# Shaping an antibody against a Ruminococcus DUF2442 protein

Target, a DUF2442 domain-containing protein from Ruminococcus: MKTVISVQPLSNYRLLLEFDNGEKRIGDISPLLAKPVFTFLKDTVFFNAVYIECGAVTWKDQNGNEVDICPDKLYMDSVPA

Starting antibody Fv: VH: QVQLQQSAAELARPGASVKMSCKASGYTFTNYEMHWIKQRPGQGLEWIGYILPSADFTEYNQKFRDKTTLTADKSSSTAYMQLSSLTSEDSAVYYCARYDNLLQGLAYWGQGTLVTVSA VL: QAVVTQESALTTSPGETVTLTCRSSTGAVTELQNANWVQEKPDHLFTGLIGGTSNRFPGVPARFSGSLIGDKAALTITGAQTEDEAIYFCALQYGPDTVFGGGTKLTVL

Backbone model:
């Protein structure tokens, strides 16, 4: 239901997010860095290359595979900016 | 050759406000967080907060949230910090510093602005 | 809340290797604390040295290196020079918050 319309990387593996409902929120990605699929984001070259695809926060990993976060989950796990 | 040029020293009375500036050059001003740091005489450093000019977004150390206001003028590549309701505790040198997301740190610092609050 | 602790002073000699440490009151320092090292020279001249625990900024001499040693962040100066006499601050990040240590005065005799 919720979609992300803008994303900006912040320091310490956090994201400034704007959702389609107009809310600005902060998502902390650092807890995900322990998961194998997200470990590549520890390298800030990858972390900072975040973009939005189909309303979801997305990265490409070192093999070119797309990795994303469900927008509804990201909304629920983020805090008001 | 990133450069951060801060405004001149301020003398102020208790209860007043001051607004200082940090003019950036040598990089794309809007793309980088500008952090502000306080140093009282003979004491260490305290982090105040930052502004990200591209998003007009700020985060503050909770200690300074009611004391400080961070703004930026993108057209002049200048960041501002306003201190309100001044007390002697606000007498310090204040620095701006540019954060580098790739290298994850405060690489470039301004020369500091001295604020003196006296009756 | 978090307290970041550094040695108050260290003395070394030209050509020696010296290591400054940075301890967190919350536990072991990891890469998630994004350790920074900053040099202060007279008068109030601040220069960033290291970010992200070990990333040397452009223009910083190769004798400066950052690492994690045990539970602490560390700044090592390999082959100290007289011009390295300065105050060195570390900073650790906790979520959005940055906390500076008290600084280490390095004397090079």

The target site spans strand residues (Gln8 to Ser11, Arg14, Leu16, Ile26, Asp28), loop residues (Asn12, Tyr13, Ala81) and helical residues, including Ser30, Leu33, Thr44, Val45 and Asn48. Numbering is sequential along each chain. All structures and binding changes here are computed, and none is confirmed by measurement. Each round modifies the best design so far, initially the starting antibody.

## Round 1

Q: Would heavy-chain Glu33→Trp / light-chain Leu32→Ile be predicted to beat the starting design?

A: Probably not; it would fall far short. Glu33 hydrogen-bonds to the target's Ser11 backbone, and Leu32 rests against target Tyr13 and Ser30. The variant cannot be placed reliably, so its contacts are unknown.

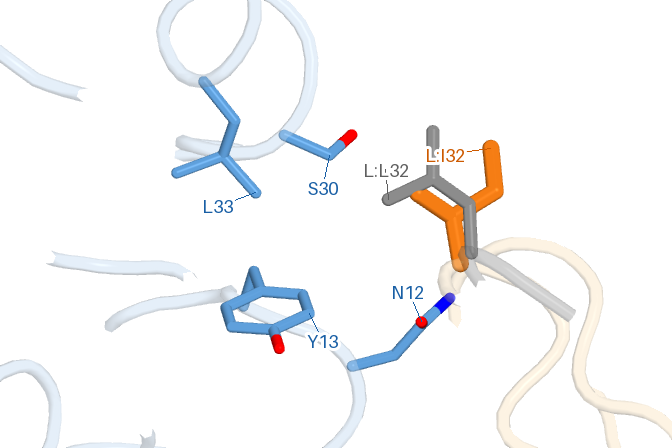
Light-chain Leu32→Ile, overlaid on the earlier pose near Tyr13 and Ser30, with the old side chain gray, the new one orange and target residues blue. Each close-up shows one of several predicted models, with close polar atoms joined by dashes; the text counts only contacts that most of the models share.

## Round 2

Q: Does heavy-chain Glu33→His / Gln104→Ile weaken the predicted hold?

A: Yes, greatly. Again no trustworthy pose emerges. Gln104 normally lies against target Thr44, but both rounds so far replace Glu33, suggesting that its bond to target Ser11 matters.

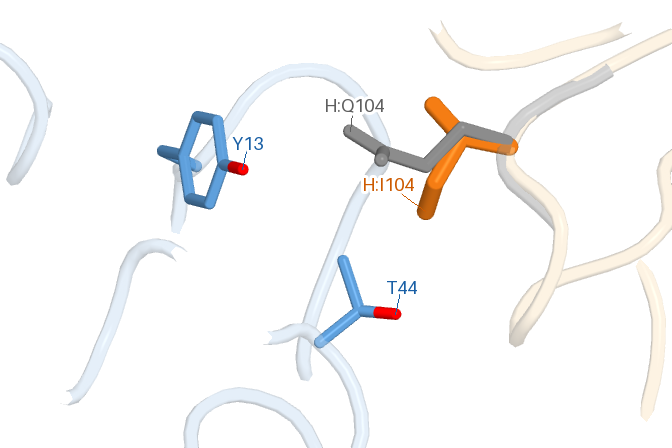
Heavy-chain Gln104→Ile, overlaid on the earlier pose near target Tyr13 and Thr44.

## Round 3

Q: Is predicted binding preserved, improved or reduced by heavy-chain Tyr99→Trp / light-chain Asn34→His?

A: Sharply reduced. Trp99 keeps contact with target Ser11, and His34 presses on target Asn12 and Tyr13, where Asn34 only grazes Asn12. Light-chain Gln93 loses its Ser11 hydrogen bond, though heavy-chain bonds appear elsewhere. The larger rings may crowd this region.

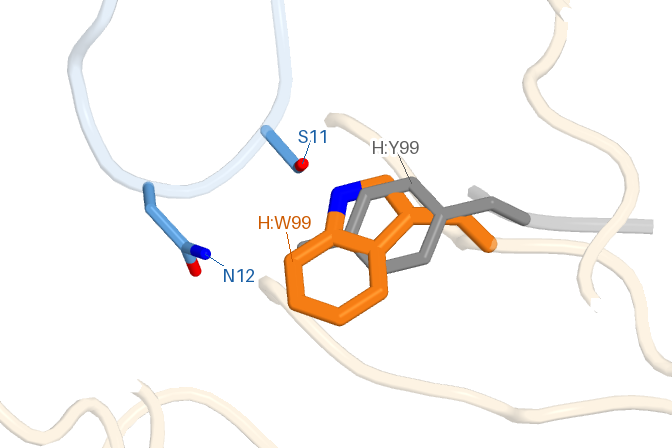
Heavy-chain Tyr99→Trp beside target Ser11 and Asn12.

## Round 4

Q: Would heavy-chain Asn101→Leu / light-chain Gln93→Thr be expected to outdo the best design so far?

A: Most likely, yes, and both substitutions carry forward. Asn101 in CDR-H3 only skims the target, whereas Leu101 lies along target Pro9, Leu10 and Ser11 and makes a backbone hydrogen bond to Asn48. Thr93 trades a hydrogen bond to target Ser11 for one to Asn12, while heavy-chain Glu33 gains one to Ser11. Covering nonpolar strand surface plausibly helps, but the two effects cannot be separated.

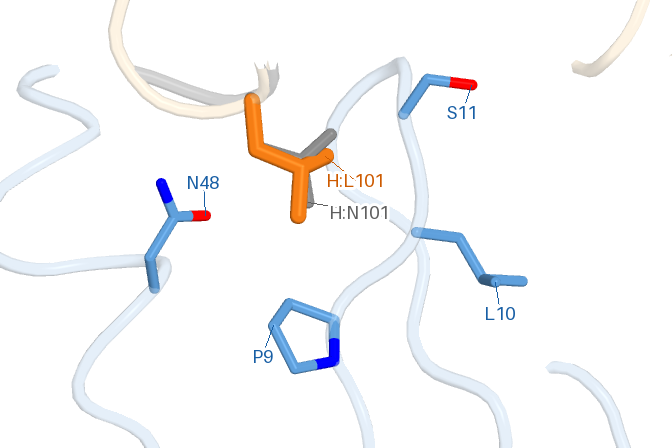
Heavy-chain Asn101→Leu with target Pro9, Leu10, Ser11 and Asn48.

## Round 5

Q: Does heavy-chain Tyr99→Phe / light-chain Glu31→Arg loosen the modelled grip?

A: Yes, considerably. Phe99 still meets target Ser11 but lacks the hydroxyl. Glu31 sits loosely by target Lys42, while Arg31 brushes Tyr13, and heavy-chain Gln104 loses a hydrogen bond to that tyrosine. Either the missing hydroxyl or the charge reversal could be responsible.

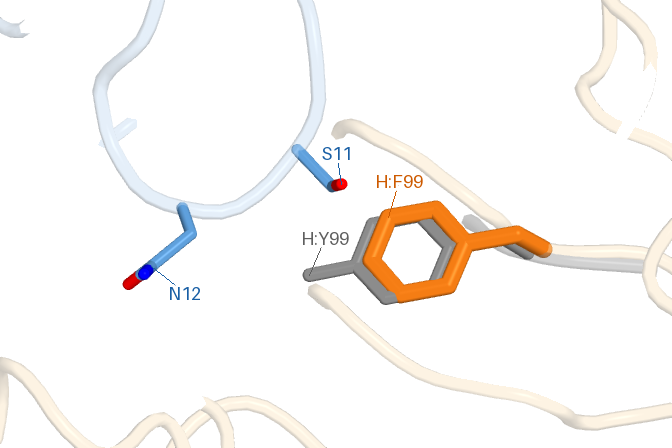
Heavy-chain Tyr99→Phe beside target Ser11 and Asn12.

## Round 6

Q: How does predicted binding respond to heavy-chain Leu102→Ile?

A: It is preserved, and Leu102 stays. Both residues make a backbone hydrogen bond to target Thr44 and touch Val45. Ile102 adds contact with target Asn48, while light-chain Leu32 slips off Tyr13. Either branched hydrophobic shape seems to suit this helix.

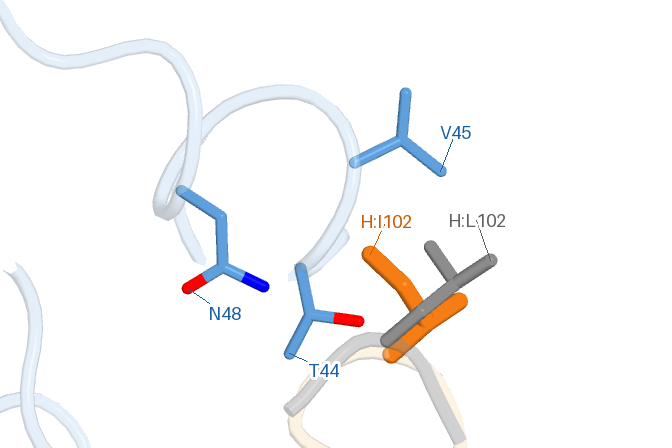
Heavy-chain Leu102→Ile with target Thr44, Val45 and Asn48.

## Round 7

Q: If built, would heavy-chain Ala55→Gly / Leu102→Met be predicted to bind better?

A: Probably not; it would fall short. Gly55 gives up alanine's faint contact with target Gln8 and Leu16. Met102 keeps the backbone bond to target Thr44 and spreads over Thr44, Val45 and Asn48. The contacts do not explain the decline, though added flexibility might.

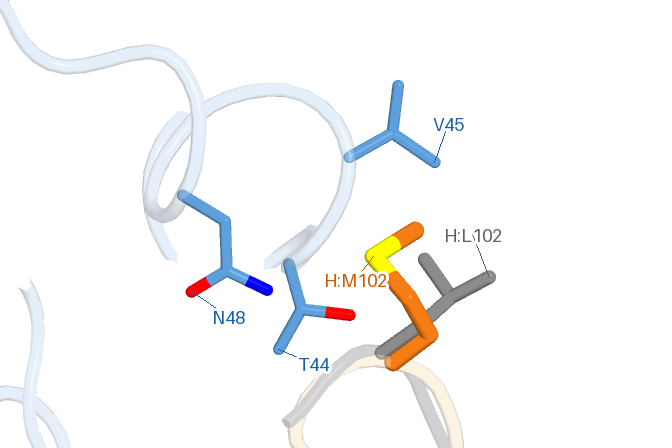
Heavy-chain Leu102→Met with target Thr44, Val45 and Asn48.

## Round 8

Q: Is the computed hold weaker with heavy-chain Tyr99→Leu / light-chain Thr93→Gln?

A: Yes, it is weaker. Leu99 hardly reaches target Ser11, and the restored Gln93 bonds to Ser11 instead of Asn12. Heavy-chain Glu33 and Gln104 lose hydrogen bonds to target Ser11 and Tyr13, respectively, suggesting a disturbed polar network.

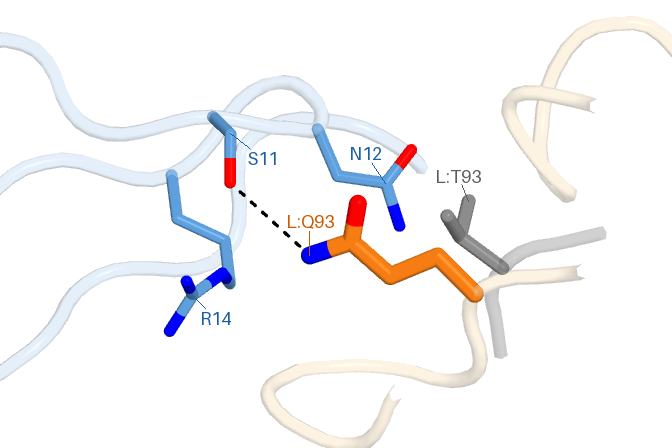
Light-chain Thr93→Gln with target Ser11, Asn12 and Arg14.

## Round 9

Q: Does heavy-chain Leu101→Trp / Leu102→Glu preserve, improve or reduce predicted binding?

A: It reduces it greatly. Trp101 shifts toward target Gln8 and loses the backbone bond to Asn48. Glu102 takes up that bond but leaves target Thr44 and Val45, and CDR-H2 contacts rearrange. Extra bulk along the strand and a charge beside nonpolar Val45 are both plausible costs.

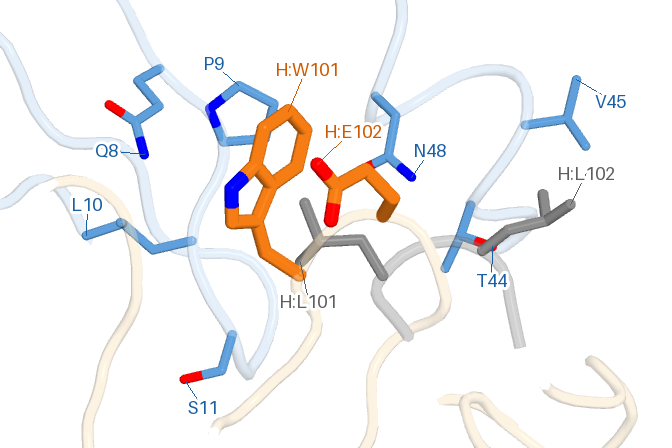
Heavy-chain Leu101→Trp / Leu102→Glu with target Gln8 to Ser11, Thr44, Val45 and Asn48.

## Round 10

Q: Would heavy-chain Gln104→Asn be expected to beat the best design so far?

A: Probably not; it would trail badly. Gln104 hydrogen-bonds to target Tyr13 and leans on Thr44, while Asn104 scarcely reaches either. Neighbouring Leu102 also loses target Val45. The amide is the same but the side chain is a carbon shorter, so reach appears decisive.

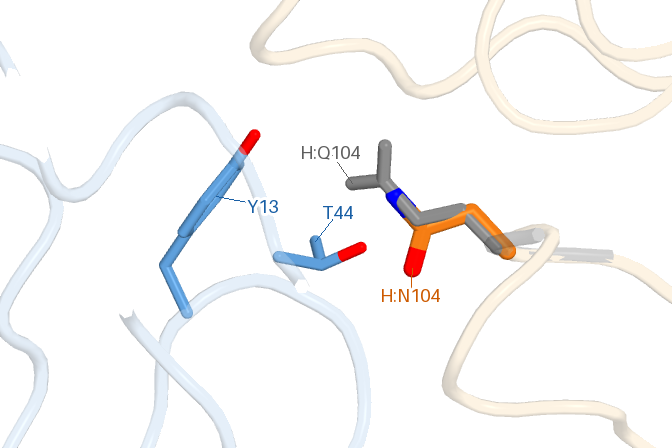
Heavy-chain Gln104→Asn with target Tyr13 and Thr44.

## Round 11

Q: Does heavy-chain Phe57→Leu / light-chain Asn34→Ser reduce the predicted hold?

A: No, it becomes firmer, and both are kept. Leu57 in CDR-H2 covers the same hydrophobic patch as phenylalanine: target Leu10, Leu16, Ile26 and Ala81. Heavy-chain Glu59 now touches Ile26 too. Ser34 only grazes target Tyr13, and light-chain positions 34 and 93 lose their hydrogen bonds to Asn12. Smaller side chains may seat more comfortably, but the contacts do not clearly explain the gain.

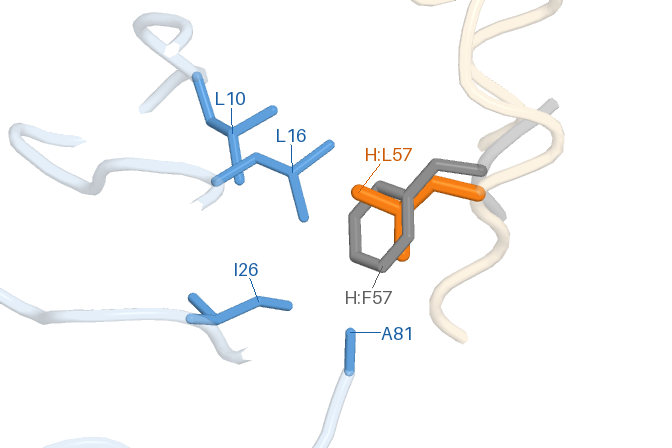
Heavy-chain Phe57→Leu with target Leu10, Leu16, Ile26 and Ala81.

## Round 12

Q: Is modelled binding preserved, improved or reduced after light-chain Gly95→Asn?

A: Improved, and Asn95 carries forward. Glycine at this CDR-L3 position offers only a backbone bond to target Asn12. Asparagine hydrogen-bonds to Asn12's backbone and side chain and to Asp28, and nestles against Arg14. Light-chain Leu32 and Ser34 also gain bonds to Asn12, although heavy-chain Tyr50 loses one to Arg14. An amide, both donor and acceptor, seems well matched to this polar patch.

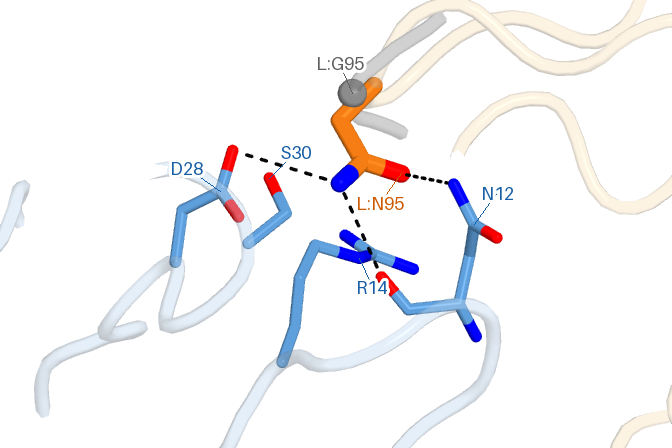
Light-chain Gly95→Asn with target Asn12, Arg14, Asp28 and Ser30.

## Round 13

Q: Would heavy-chain Glu33→Tyr / light-chain Leu32→Tyr come out ahead in predicted binding?

A: Probably not; it would fall far behind. The antibody adopts a different pose. Tyr33 abandons glutamate's bonds to target Ser11 and merely brushes Asp28, Asp77 and Val79. Tyr32 stays by target Asn12 and Tyr13 but exchanges Leu33 for Thr44. Glutamate may anchor the original pose, though it is never replaced alone.

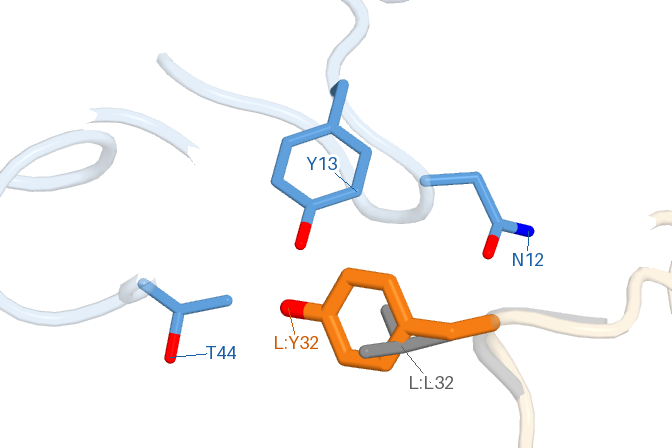
Light-chain Leu32→Tyr with target Asn12, Tyr13 and Thr44, the old binder overlaid on the new pose.

## Round 14

Q: Does heavy-chain Leu101→Phe / light-chain Pro96→Arg weaken the expected hold?

A: Yes, severely. Phe101 touches target Leu10 and Ser11 but loses Pro9 and the Asn48 bond. Where Pro96 only skims target Arg14, Arg96 brings a like charge close to it, probably causing repulsion. Light-chain Leu32, Ser34 and Asn95 all lose bonds to target Asn12.

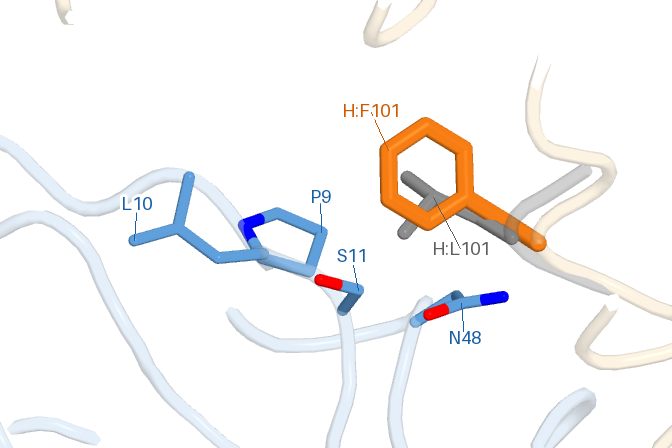
Heavy-chain Leu101→Phe with target Pro9, Leu10, Ser11 and Asn48.

## Round 15

Q: What happens to predicted binding with heavy-chain Tyr99→Pro?

A: It drops steeply. Proline loses tyrosine's contact with target Ser11 and finds no lasting replacement. Heavy-chain Leu57 leaves target Leu10 and Leu16, and Leu101 leaves Pro9, despite new contacts with Arg14 elsewhere. Tyrosine may help hold the surrounding loops in position.

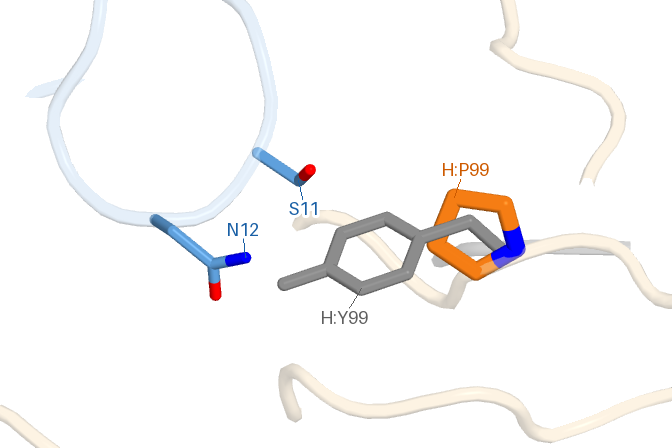
Heavy-chain Tyr99→Pro beside target Ser11 and Asn12.

## Round 16

Q: Would heavy-chain Leu52→Asp / light-chain Asn95→Leu be predicted to surpass the best design so far?

A: Probably not; it would be far weaker. No reliable pose is found. Leucine cannot make Asn95's side-chain hydrogen bonds to target Asn12 and Asp28, and Asp52 puts a charge where Leu52 lightly meets target Gln8 and Leu10. Either could hurt.

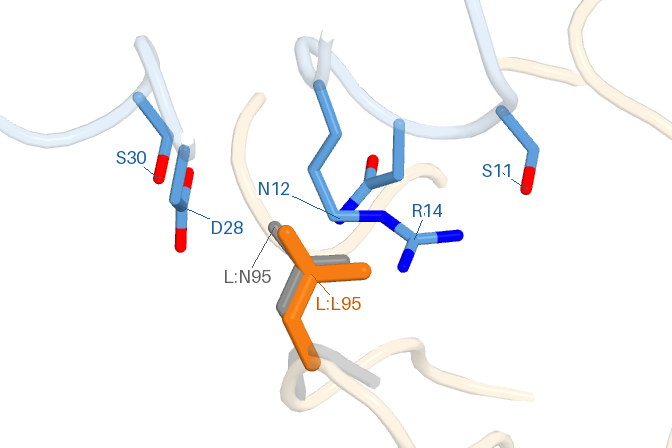
Light-chain Asn95→Leu, overlaid on the earlier pose near target Asn12, Arg14 and Asp28.

## Round 17

Q: Does heavy-chain Ser54→Gly reduce the computed hold?

A: No, it is essentially unaffected, and Ser54 stays. Serine only grazes target Gln8, and glycine makes no lasting contact, so this edge position appears to contribute little.

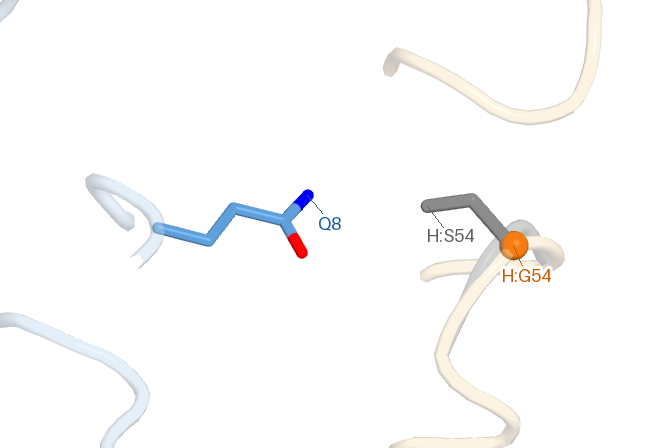
Heavy-chain Ser54→Gly beside target Gln8.

## Round 18

Q: Is predicted binding preserved, improved or reduced by heavy-chain Leu101→Met?

A: Preserved, and Leu101 stays. Methionine keeps the contacts with target Pro9 and Leu10 and the backbone bond to Asn48, and adds Ser11. Light-chain Glu31 gains a salt bridge to target Lys42, without net benefit. Either nonaromatic hydrophobic residue seems to fit.

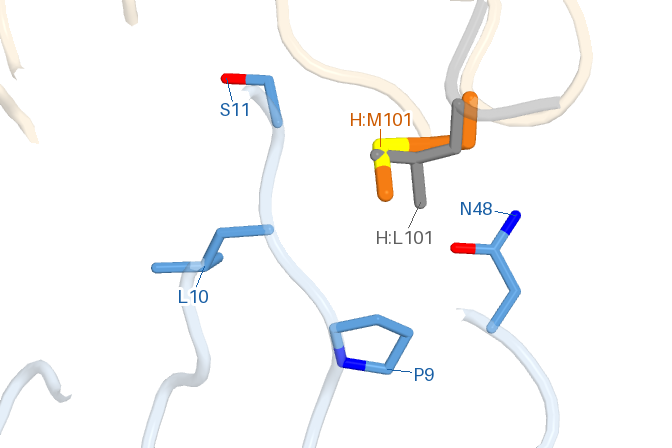
Heavy-chain Leu101→Met with target Pro9, Leu10, Ser11 and Asn48.

## The best design overall

The round 12 design is predicted to bind far better than the start, with a confidently modelled interface. It carries heavy-chain Phe57→Leu / Asn101→Leu and light-chain Asn34→Ser / Gln93→Thr / Gly95→Asn.

Final sequence: VH: QVQLQQSAAELARPGASVKMSCKASGYTFTNYEMHWIKQRPGQGLEWIGYILPSADLTEYNQKFRDKTTLTADKSSSTAYMQLSSLTSEDSAVYYCARYDLLLQGLAYWGQGTLVTVSA VL: QAVVTQESALTTSPGETVTLTCRSSTGAVTELQSANWVQEKPDHLFTGLIGGTSNRFPGVPARFSGSLIGDKAALTITGAQTEDEAIYFCALTYNPDTVFGGGTKLTVL

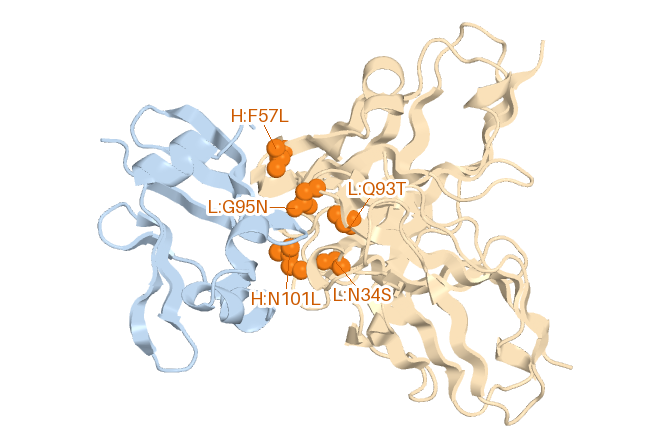
The final complex, with the target pale blue, the binder pale orange and side chains that differ from the start as orange spheres.

## What this target wants

The predictions favor a polar centre around target Ser11, Asn12 and Tyr13. Heavy-chain Glu33 and Tyr99 meet Ser11, and Gln104 has the length to reach Tyr13. Light-chain Asn95 links Asn12 to Asp28, supported at Asn12 by Leu32, Ser34 and Thr93. Heavy-chain Glu59 pairs with target Arg14.

Around that centre, they favor medium-sized hydrophobic heavy-chain residues: Leu57 on the target's Leu10, Leu16 and Ile26 patch, leucine or methionine at 101 along Pro9 and Leu10, and leucine or isoleucine at 102 against Val45.

They most clearly disfavor shortening heavy-chain Gln104 or placing proline at 99. Paired substitutions also suggest avoiding other replacements of heavy-chain Tyr99 or Glu33, aromatic rings at 101, charge at 52 or 102, leucine at light-chain 95, and a positive charge facing target Arg14.